Interviewer: Which surface of the target does the binder cover?

Designer: A helix and the neighbouring strand and loop of the acetolactate synthase small subunit from Pasteurellaceae. The helix mixes charged side chains with leucines.

Interviewer: The target sequence is MKTYQLAIQANKRPETLERLLRVMRHRGFEISELQSKTTENVIALDVKVKSQRDIALLTHQLVKLPDVMEVREETNA

The starting binder, a nanobody, is EVQLVESGGGLVQAGGSLRLSCVASGITLRMDILAWYRQPPGNERDWVATIVDHMTLYADSVKGRFTVSRDNAKNTLYLQMNSLEPEDTATYYCWDADSEIWGQGTLVTVSS

Modelled complex:
Amino acid sequence: MKTYQLAIQANKRPETLERLLRVMRHRGFEISELQSKTTENVIALDVKVKSQRDIALLTHQLVKLPDVMEVREETNA
Amino acid sequence: EVQLVESGGGLVQAGGSLRLSCVASGITLRMDILAWYRQPPGNERDWVATIVDHMTLYADSVKGRFTVSRDNAKNTLYLQMNSLEPEDTATYYCWDADSEIWGQGTLVTVSS
Repeated sequence: MKTYQLAIQANKRPETLERLLRVMRHRGFEISELQSKTTENVIALDVKVKSQRDIALLTHQLVKLPDVMEVREETNA
Repeated sequence: EVQLVESGGGLVQAGGSLRLSCVASGITLRMDILAWYRQPPGNERDWVATIVDHMTLYADSVKGRFTVSRDNAKNTLYLQMNSLEPEDTATYYCWDADSEIWGQGTLVTVSS
């Protein structure tokens, strides 16, 4: 079981945040921590996920979703 | 068929509190990712809060004032709204990500 930290930026449109979370769950990633920051047009989401799967499986899927602008994996220093 | 019905809206003075409810009914539904949105008069629908498992997220404008929760035994999502401001005036909608349906909304009016 590995823990990953992701930073995601997406347009602030209805359903976008929930779609992101649903994809994480459906791809077998357990969501363990969530934080968000909103501006007029953008949701910035910081999420910690746990899985035995490779994080690239998730990040490749997330970047293809409508309204997602950026997906970054943050490594522990 | 799945239906979401919001209730608890009304007229309240600034600084007051309201609790909104969203009851799901119909076929058995998994309520894993649920959200509240609001539509101020003459504006677009805007995100308010999301609950997933035990974790909650809030738009910055409502953090510290609103609390989202759910009661799975009653198939109900709640929004506790405290320290209400006139800018919170809107029709409030619940959203279920699994079924991809909206409720019909409940009007909250906050007077100064």

How should I read the results?

Designer: Every structure and outcome here comes from a prediction model, with nothing measured in an assay. Numbering is sequential along each chain, without an antibody scheme. Substituted residues are the binder's, and the residues they touch are the target's.

Interviewer: Round one is I33N/Y58F. In CDR1, I33 rests on target E18, L21 and R22; in CDR2, Y58 grazes S36. Is predicted binding preserved, improved or reduced?

Designer: Greatly reduced, with no reliable pose. Polar asparagine may suit L21 poorly, though Y58F could contribute.

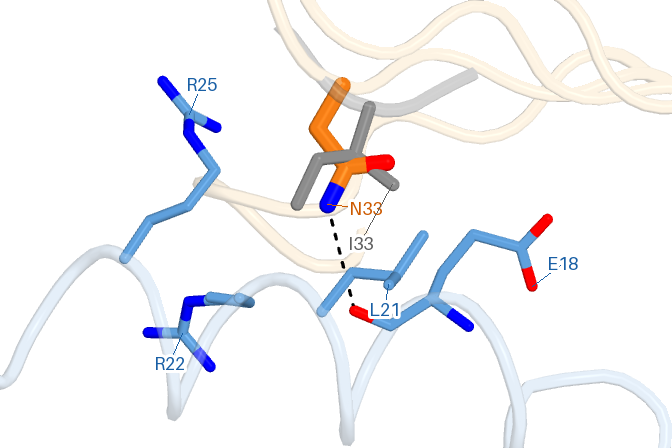
I33N near target E18, L21, R22 and R25, with the old side chain gray, the new orange and the target blue. Only one of the repeated predictions is pictured each time, with dashes for its possible hydrogen bonds; the description keeps to bonds found in a majority of the models.

Interviewer: Next is M55L/L57V, in CDR2. M55 lies along target I31 to L34, while L57 touches L17, L34, Q35, S36 and L45. Is this likely to strengthen binding?

Designer: Yes, likely, and it becomes the parent sequence. L55 covers I31 to E33, and V57 keeps L34 to S36. Their reach shrinks, so perhaps compact hydrophobic side chains sit more comfortably against the strand.

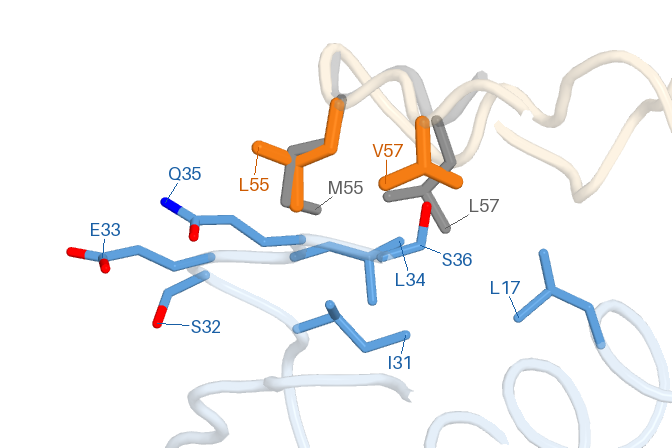
M55L/L57V beside target L17 and I31 to S36.

Interviewer: Take I33H/A97S. I33 sits on the helix, and CDR3's A97 touches target E18, its backbone hydrogen-bonding to R22. Where does this land relative to the parent sequence?

Designer: Far below it in the predictions. H33 adds a hydrogen bond to E18, but S97 leaves E18, and binder Y37 and W47 lose contacts. The added polarity may unsettle the packing.

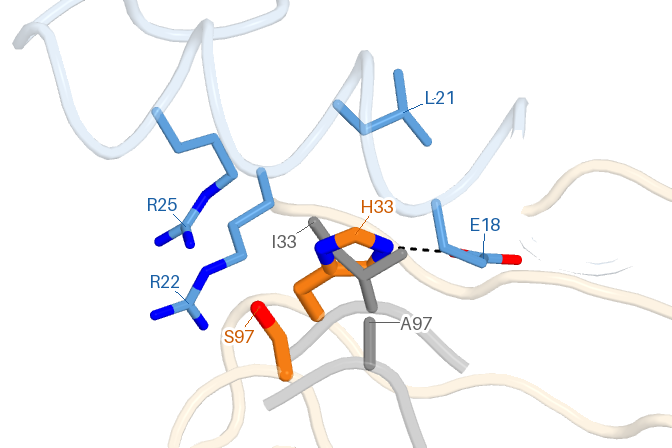
I33H/A97S with target E18, L21, R22 and R25.

Interviewer: In CDR1, L29 has no lasting contact, and M31's backbone hydrogen-bonds to target R25. Would L29I/M31D bind better or worse?

Designer: Better, by prediction, so both carry forward. D31 keeps the backbone bond, I29 stays uninvolved, and binder W47 gains a hydrogen bond to E18. Negative charge near R25 may help, though neither substitution is isolated.

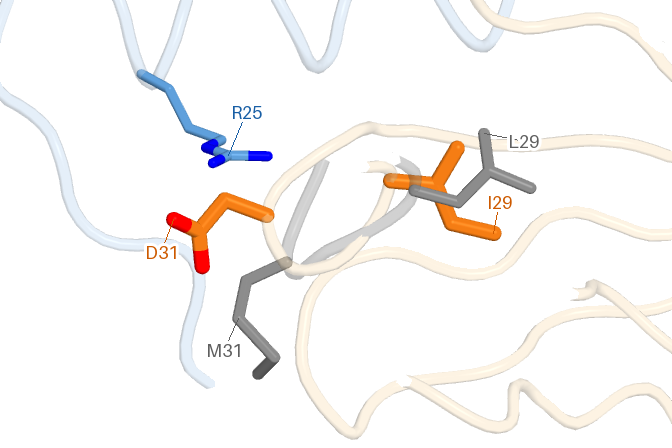
L29I/M31D near target R25.

Interviewer: Is D31W/V57D harmful or helpful? D31 holds that bond to target R25, and V57 covers L34 to S36.

Designer: Very harmful, apparently: the model cannot place the binder reliably. Burying aspartate against L34 is probably costly, and tryptophan removes a charge near R25.

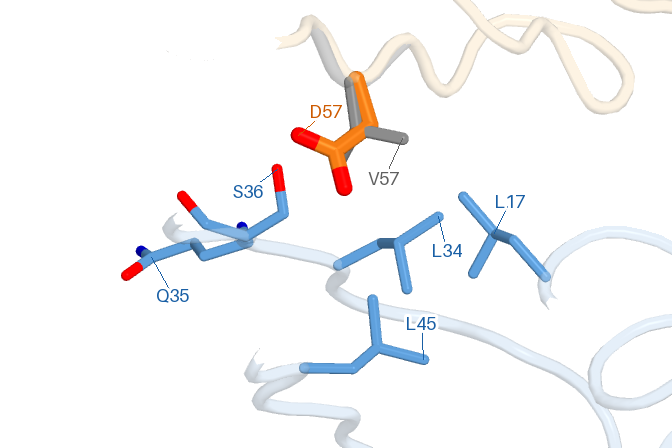
V57D overlaid on the parent pose, with target L17, L34, Q35 and S36.

Interviewer: CDR2's T50 touches and hydrogen-bonds to target E18, and L55 lies on the strand. What does T50I/L55S do to predicted binding?

Designer: It drops sharply, leaving no dependable pose. Isoleucine lacks the hydroxyl for E18, and serine offers little hydrophobic surface; either could be responsible.

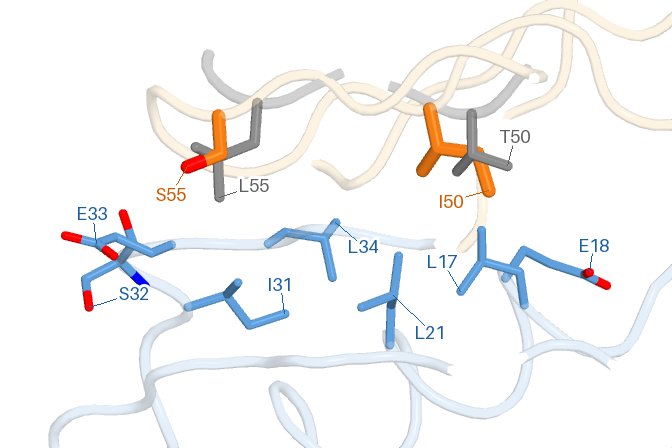
T50I/L55S with target E18 and I31 to L34.

Interviewer: A35, in CDR1, and A97 both touch target E18. Is A35N/A97Y likely to strengthen binding?

Designer: No, it probably weakens it greatly, and the pose is uncertain. Asparagine or tyrosine may crowd E18, which binder Y37, T50 and W95 already surround.

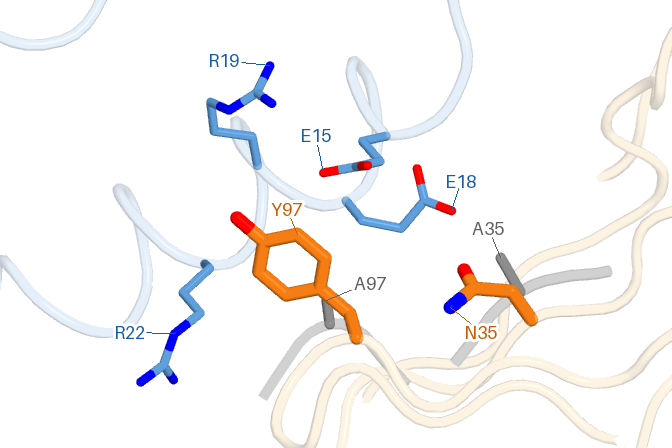
A35N/A97Y near target E15, E18, R19 and R22.

Interviewer: Where does D32W/V52E land? CDR1's D32 now only brushes target R25, and CDR2's V52 rests on L21 and R25.

Designer: Far below the parent sequence, with no trustworthy pose predicted. Glutamate might seem a partner for R25, but it would also put charge against hydrophobic L21. The tryptophan's share is unclear.

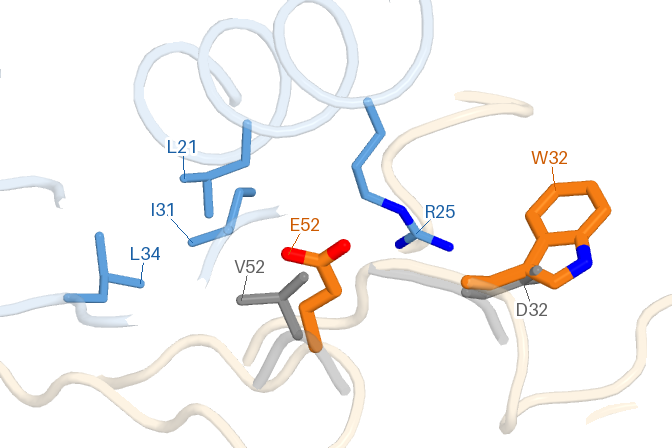
D32W/V52E overlaid on the parent pose, with target L21 and R25.

Interviewer: D32W returns in D32W/I33L. I33 currently spans target E18, L21, R22 and R25. Better or worse?

Designer: Much worse in the model. W32 hardly meets R25, and L33 keeps only L21 and R22. Binder D31 and D53 gain salt bridges to R25, but W47 and W102 lose packing. Isoleucine's shape may matter. Since a pose survives here, V52E looks the likelier reason it vanished before.

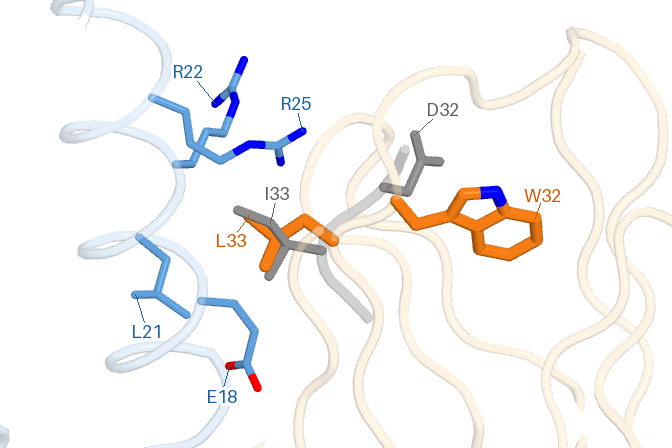
D32W/I33L against target E18, L21, R22 and R25.

Interviewer: A35 adjoins target E18, and L55 covers I31 to L34. Is A35R/L55I harmful or helpful?

Designer: Very harmful, apparently, with no convincing modelled complex. Arginine could pair with E18 in principle, but probably lacks room. Isoleucine's different branching may also count.

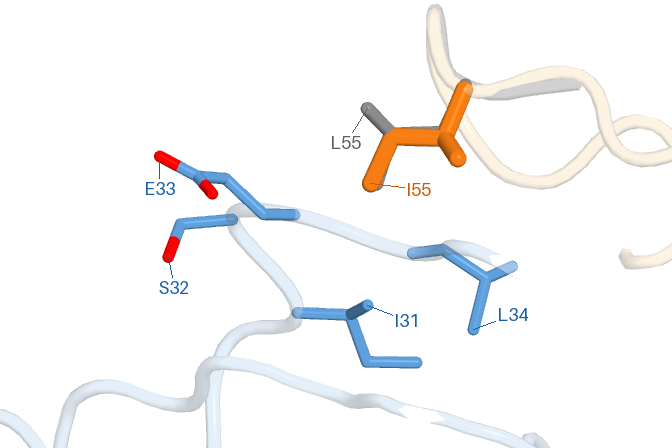
L55I overlaid on the parent pose, with target I31 to L34.

Interviewer: In CDR2, V52 meets target L21 and R25, while H54 has no regular partner. Does V52W/H54N preserve, improve or reduce binding?

Designer: A large reduction is predicted, and the binder finds no settled position. I suspect tryptophan is too bulky for valine's space.

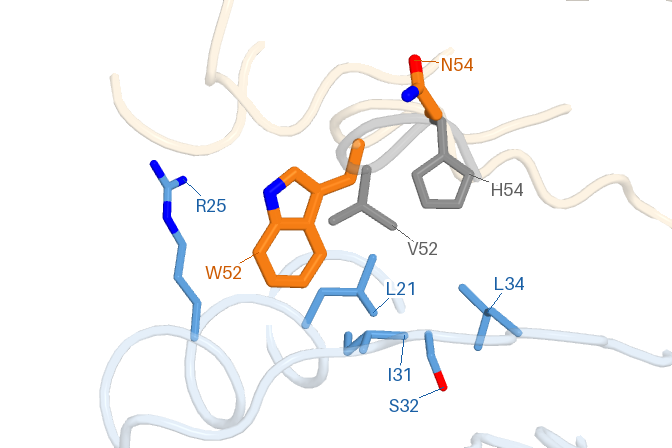
V52W/H54N near target L21, R25, I31 and L34.

Interviewer: In CDR3, A97 touches target E18 and D98 skims R22. Is A97L/D98S likely to strengthen binding?

Designer: No, it probably weakens it, though less drastically. L97 reaches E18 and R22, S98 loses contact, and binder E100 gains a salt bridge to R19 while W47 loses its E18 bond. Removing an acid near the arginines may outweigh the extra packing.

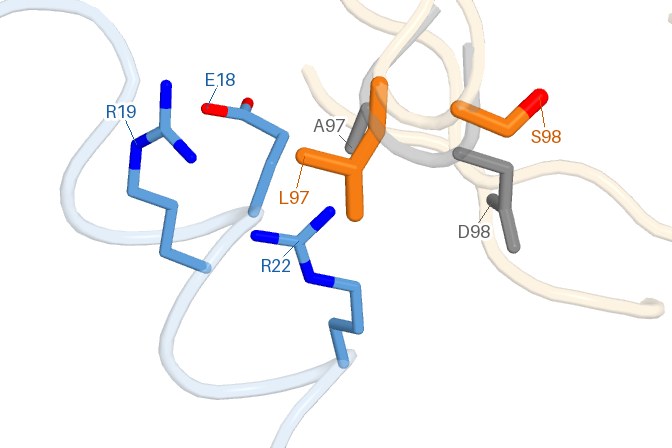
A97L/D98S with target E18, R19 and R22.

Interviewer: I33N/A97K replaces the isoleucine spanning the helix and the alanine beside target E18. Where does it land?

Designer: Far below the parent sequence, without a credible predicted pose. Asparagine again removes hydrophobic cover from L21, and lysine may be repelled by R19 and R22.

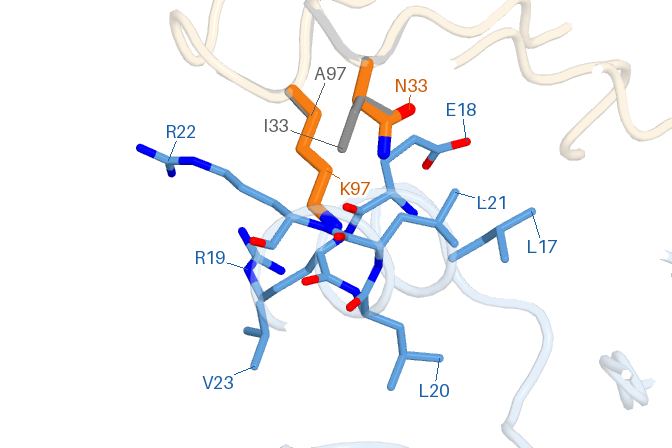
I33N/A97K overlaid on the parent pose, with target E18, R19, L21 and R22.

Interviewer: Would D32Q/I33L bind better or worse? D32 is marginal to target R25, and I33 reaches from E18 to R25.

Designer: Much worse, the model suggests. Q32 stays marginal and L33 misses R25. Binder D53 gains a salt bridge there, but A97 and W102 lose packing. Both leucine variants implicate position 33, although both also remove D32's charge.

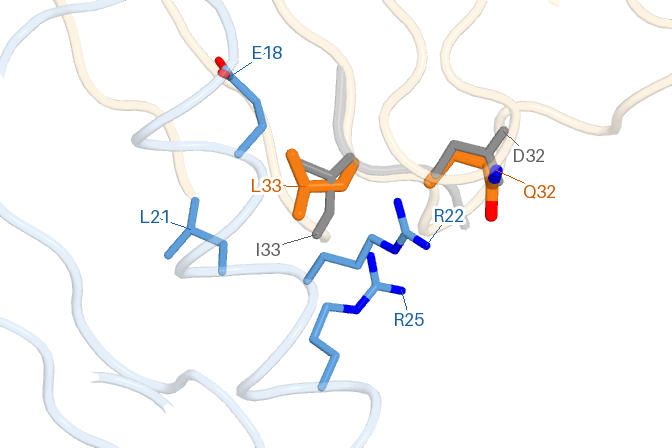
D32Q/I33L with target E18, L21, R22 and R25.

Interviewer: T50 hydrogen-bonds to target E18, and CDR3's W95 lies against E15 and E18. Is T50K/W95N harmful or helpful?

Designer: Strongly harmful, apparently; no clear pose is computed. Lysine may be too long despite its complementary charge, and asparagine gives up a broad aromatic surface.

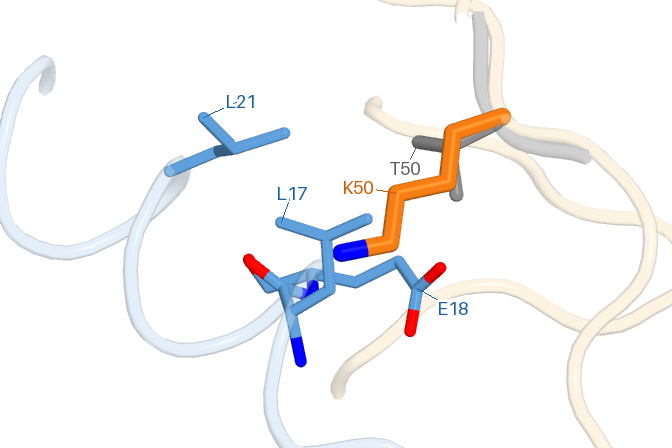
T50K overlaid on the parent pose, with target L17, E18 and L21.

Interviewer: T50L/L55R changes the threonine at target E18 and the leucine along I31 to L34. Is binding preserved, improved or reduced?

Designer: Heavily reduced in the prediction, with the placement unresolved. The hydroxyl disappears again, and arginine may fit the strand poorly even with E33 nearby.

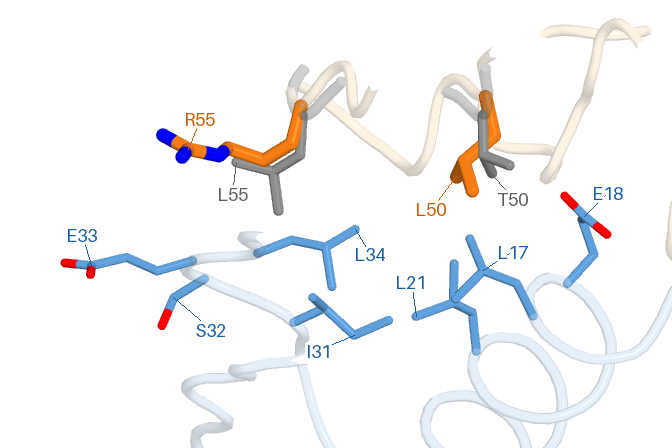
T50L/L55R beside target E18 and I31 to L34.

Interviewer: In CDR3, A97 touches target E18, and E100 forms a salt bridge with R22. Is A97E/E100R likely to strengthen binding?

Designer: Yes, likely, making it the new parent sequence. E97 lies against E18, R19 and R22, plausibly placing its charge well for the arginines. Binder D53 gains a salt bridge to R25, while W47 loses its E18 bond. R100 sits near like charges on R19 and R22, so its contacts don't explain the gain.

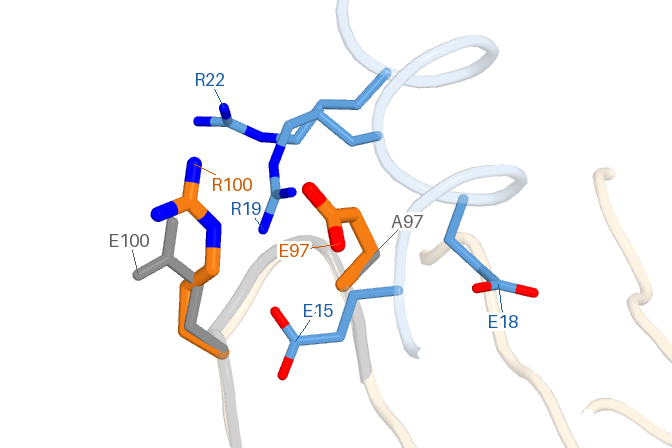
A97E/E100R with target E15, E18, R19 and R22.

Interviewer: L55 covers target I31 to L34, and W95 covers E15 and E18. Where does L55F/W95L land?

Designer: Far below the parent sequence, and the predicted pose is unreliable. Both stay hydrophobic, so size may be the issue: too much at 55, too little at 95, or both.

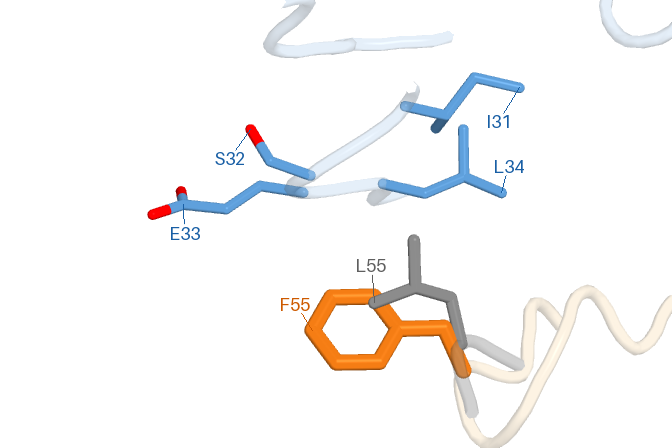
L55F overlaid on the parent pose, with target I31 to L34.

Interviewer: In CDR2, D53 pairs with target R25, and V57 rests on L34 to S36. Would D53G/V57P bind better or worse?

Designer: Much worse, as modelled, with no firm pose. Glycine removes the salt bridge, and proline may distort the backbone facing the strand.

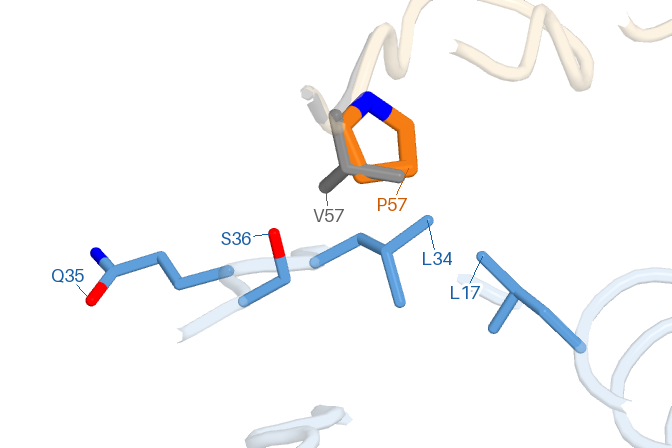
D53G/V57P is represented by V57P, overlaid on the parent pose with target L17 and L34 to S36.

Interviewer: Which design comes out best overall?

Designer: The one carrying L29I/M31D/M55L/L57V/A97E/E100R. It has a confidently modelled interface and is predicted to bind far better than the start.

Its sequence is EVQLVESGGGLVQAGGSLRLSCVASGITIRDDILAWYRQPPGNERDWVATIVDHLTVYADSVKGRFTVSRDNAKNTLYLQMNSLEPEDTATYYCWDEDSRIWGQGTLVTVSS

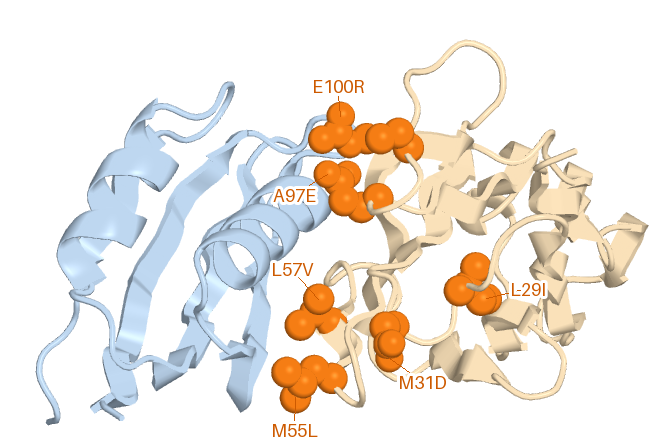
The whole final complex, with the target pale blue, the binder pale orange and side chains that differ from the start as orange spheres.

Interviewer: What does this target want from a binder?

Designer: Substitutions come in pairs, so individual preferences are inferences. The predictions favor enclosing target E18 with small A35, hydrogen-bonding T50 and Y37, and aromatic W95. They favor modest hydrophobic side chains elsewhere: I33 and V52 over target L21, and L55 and V57 along the strand. Acidic residues at binder 31, 53 and 97 appear to suit the helix's arginines.

The framework contributes too, though no round varies these residues: D46 pairs with target K12, W47 covers L17, T38 and I43, D60 and K63 hydrogen-bond to the strand, and W102 covers P14 and E15.

The predictions argue against extra bulk at 35, 50, 52 and 55, polar or charged replacements in the hydrophobic contacts, and shrinking W95. Even exchanging leucine and isoleucine at 33 or 55 appears risky, so shape seems to matter alongside chemistry.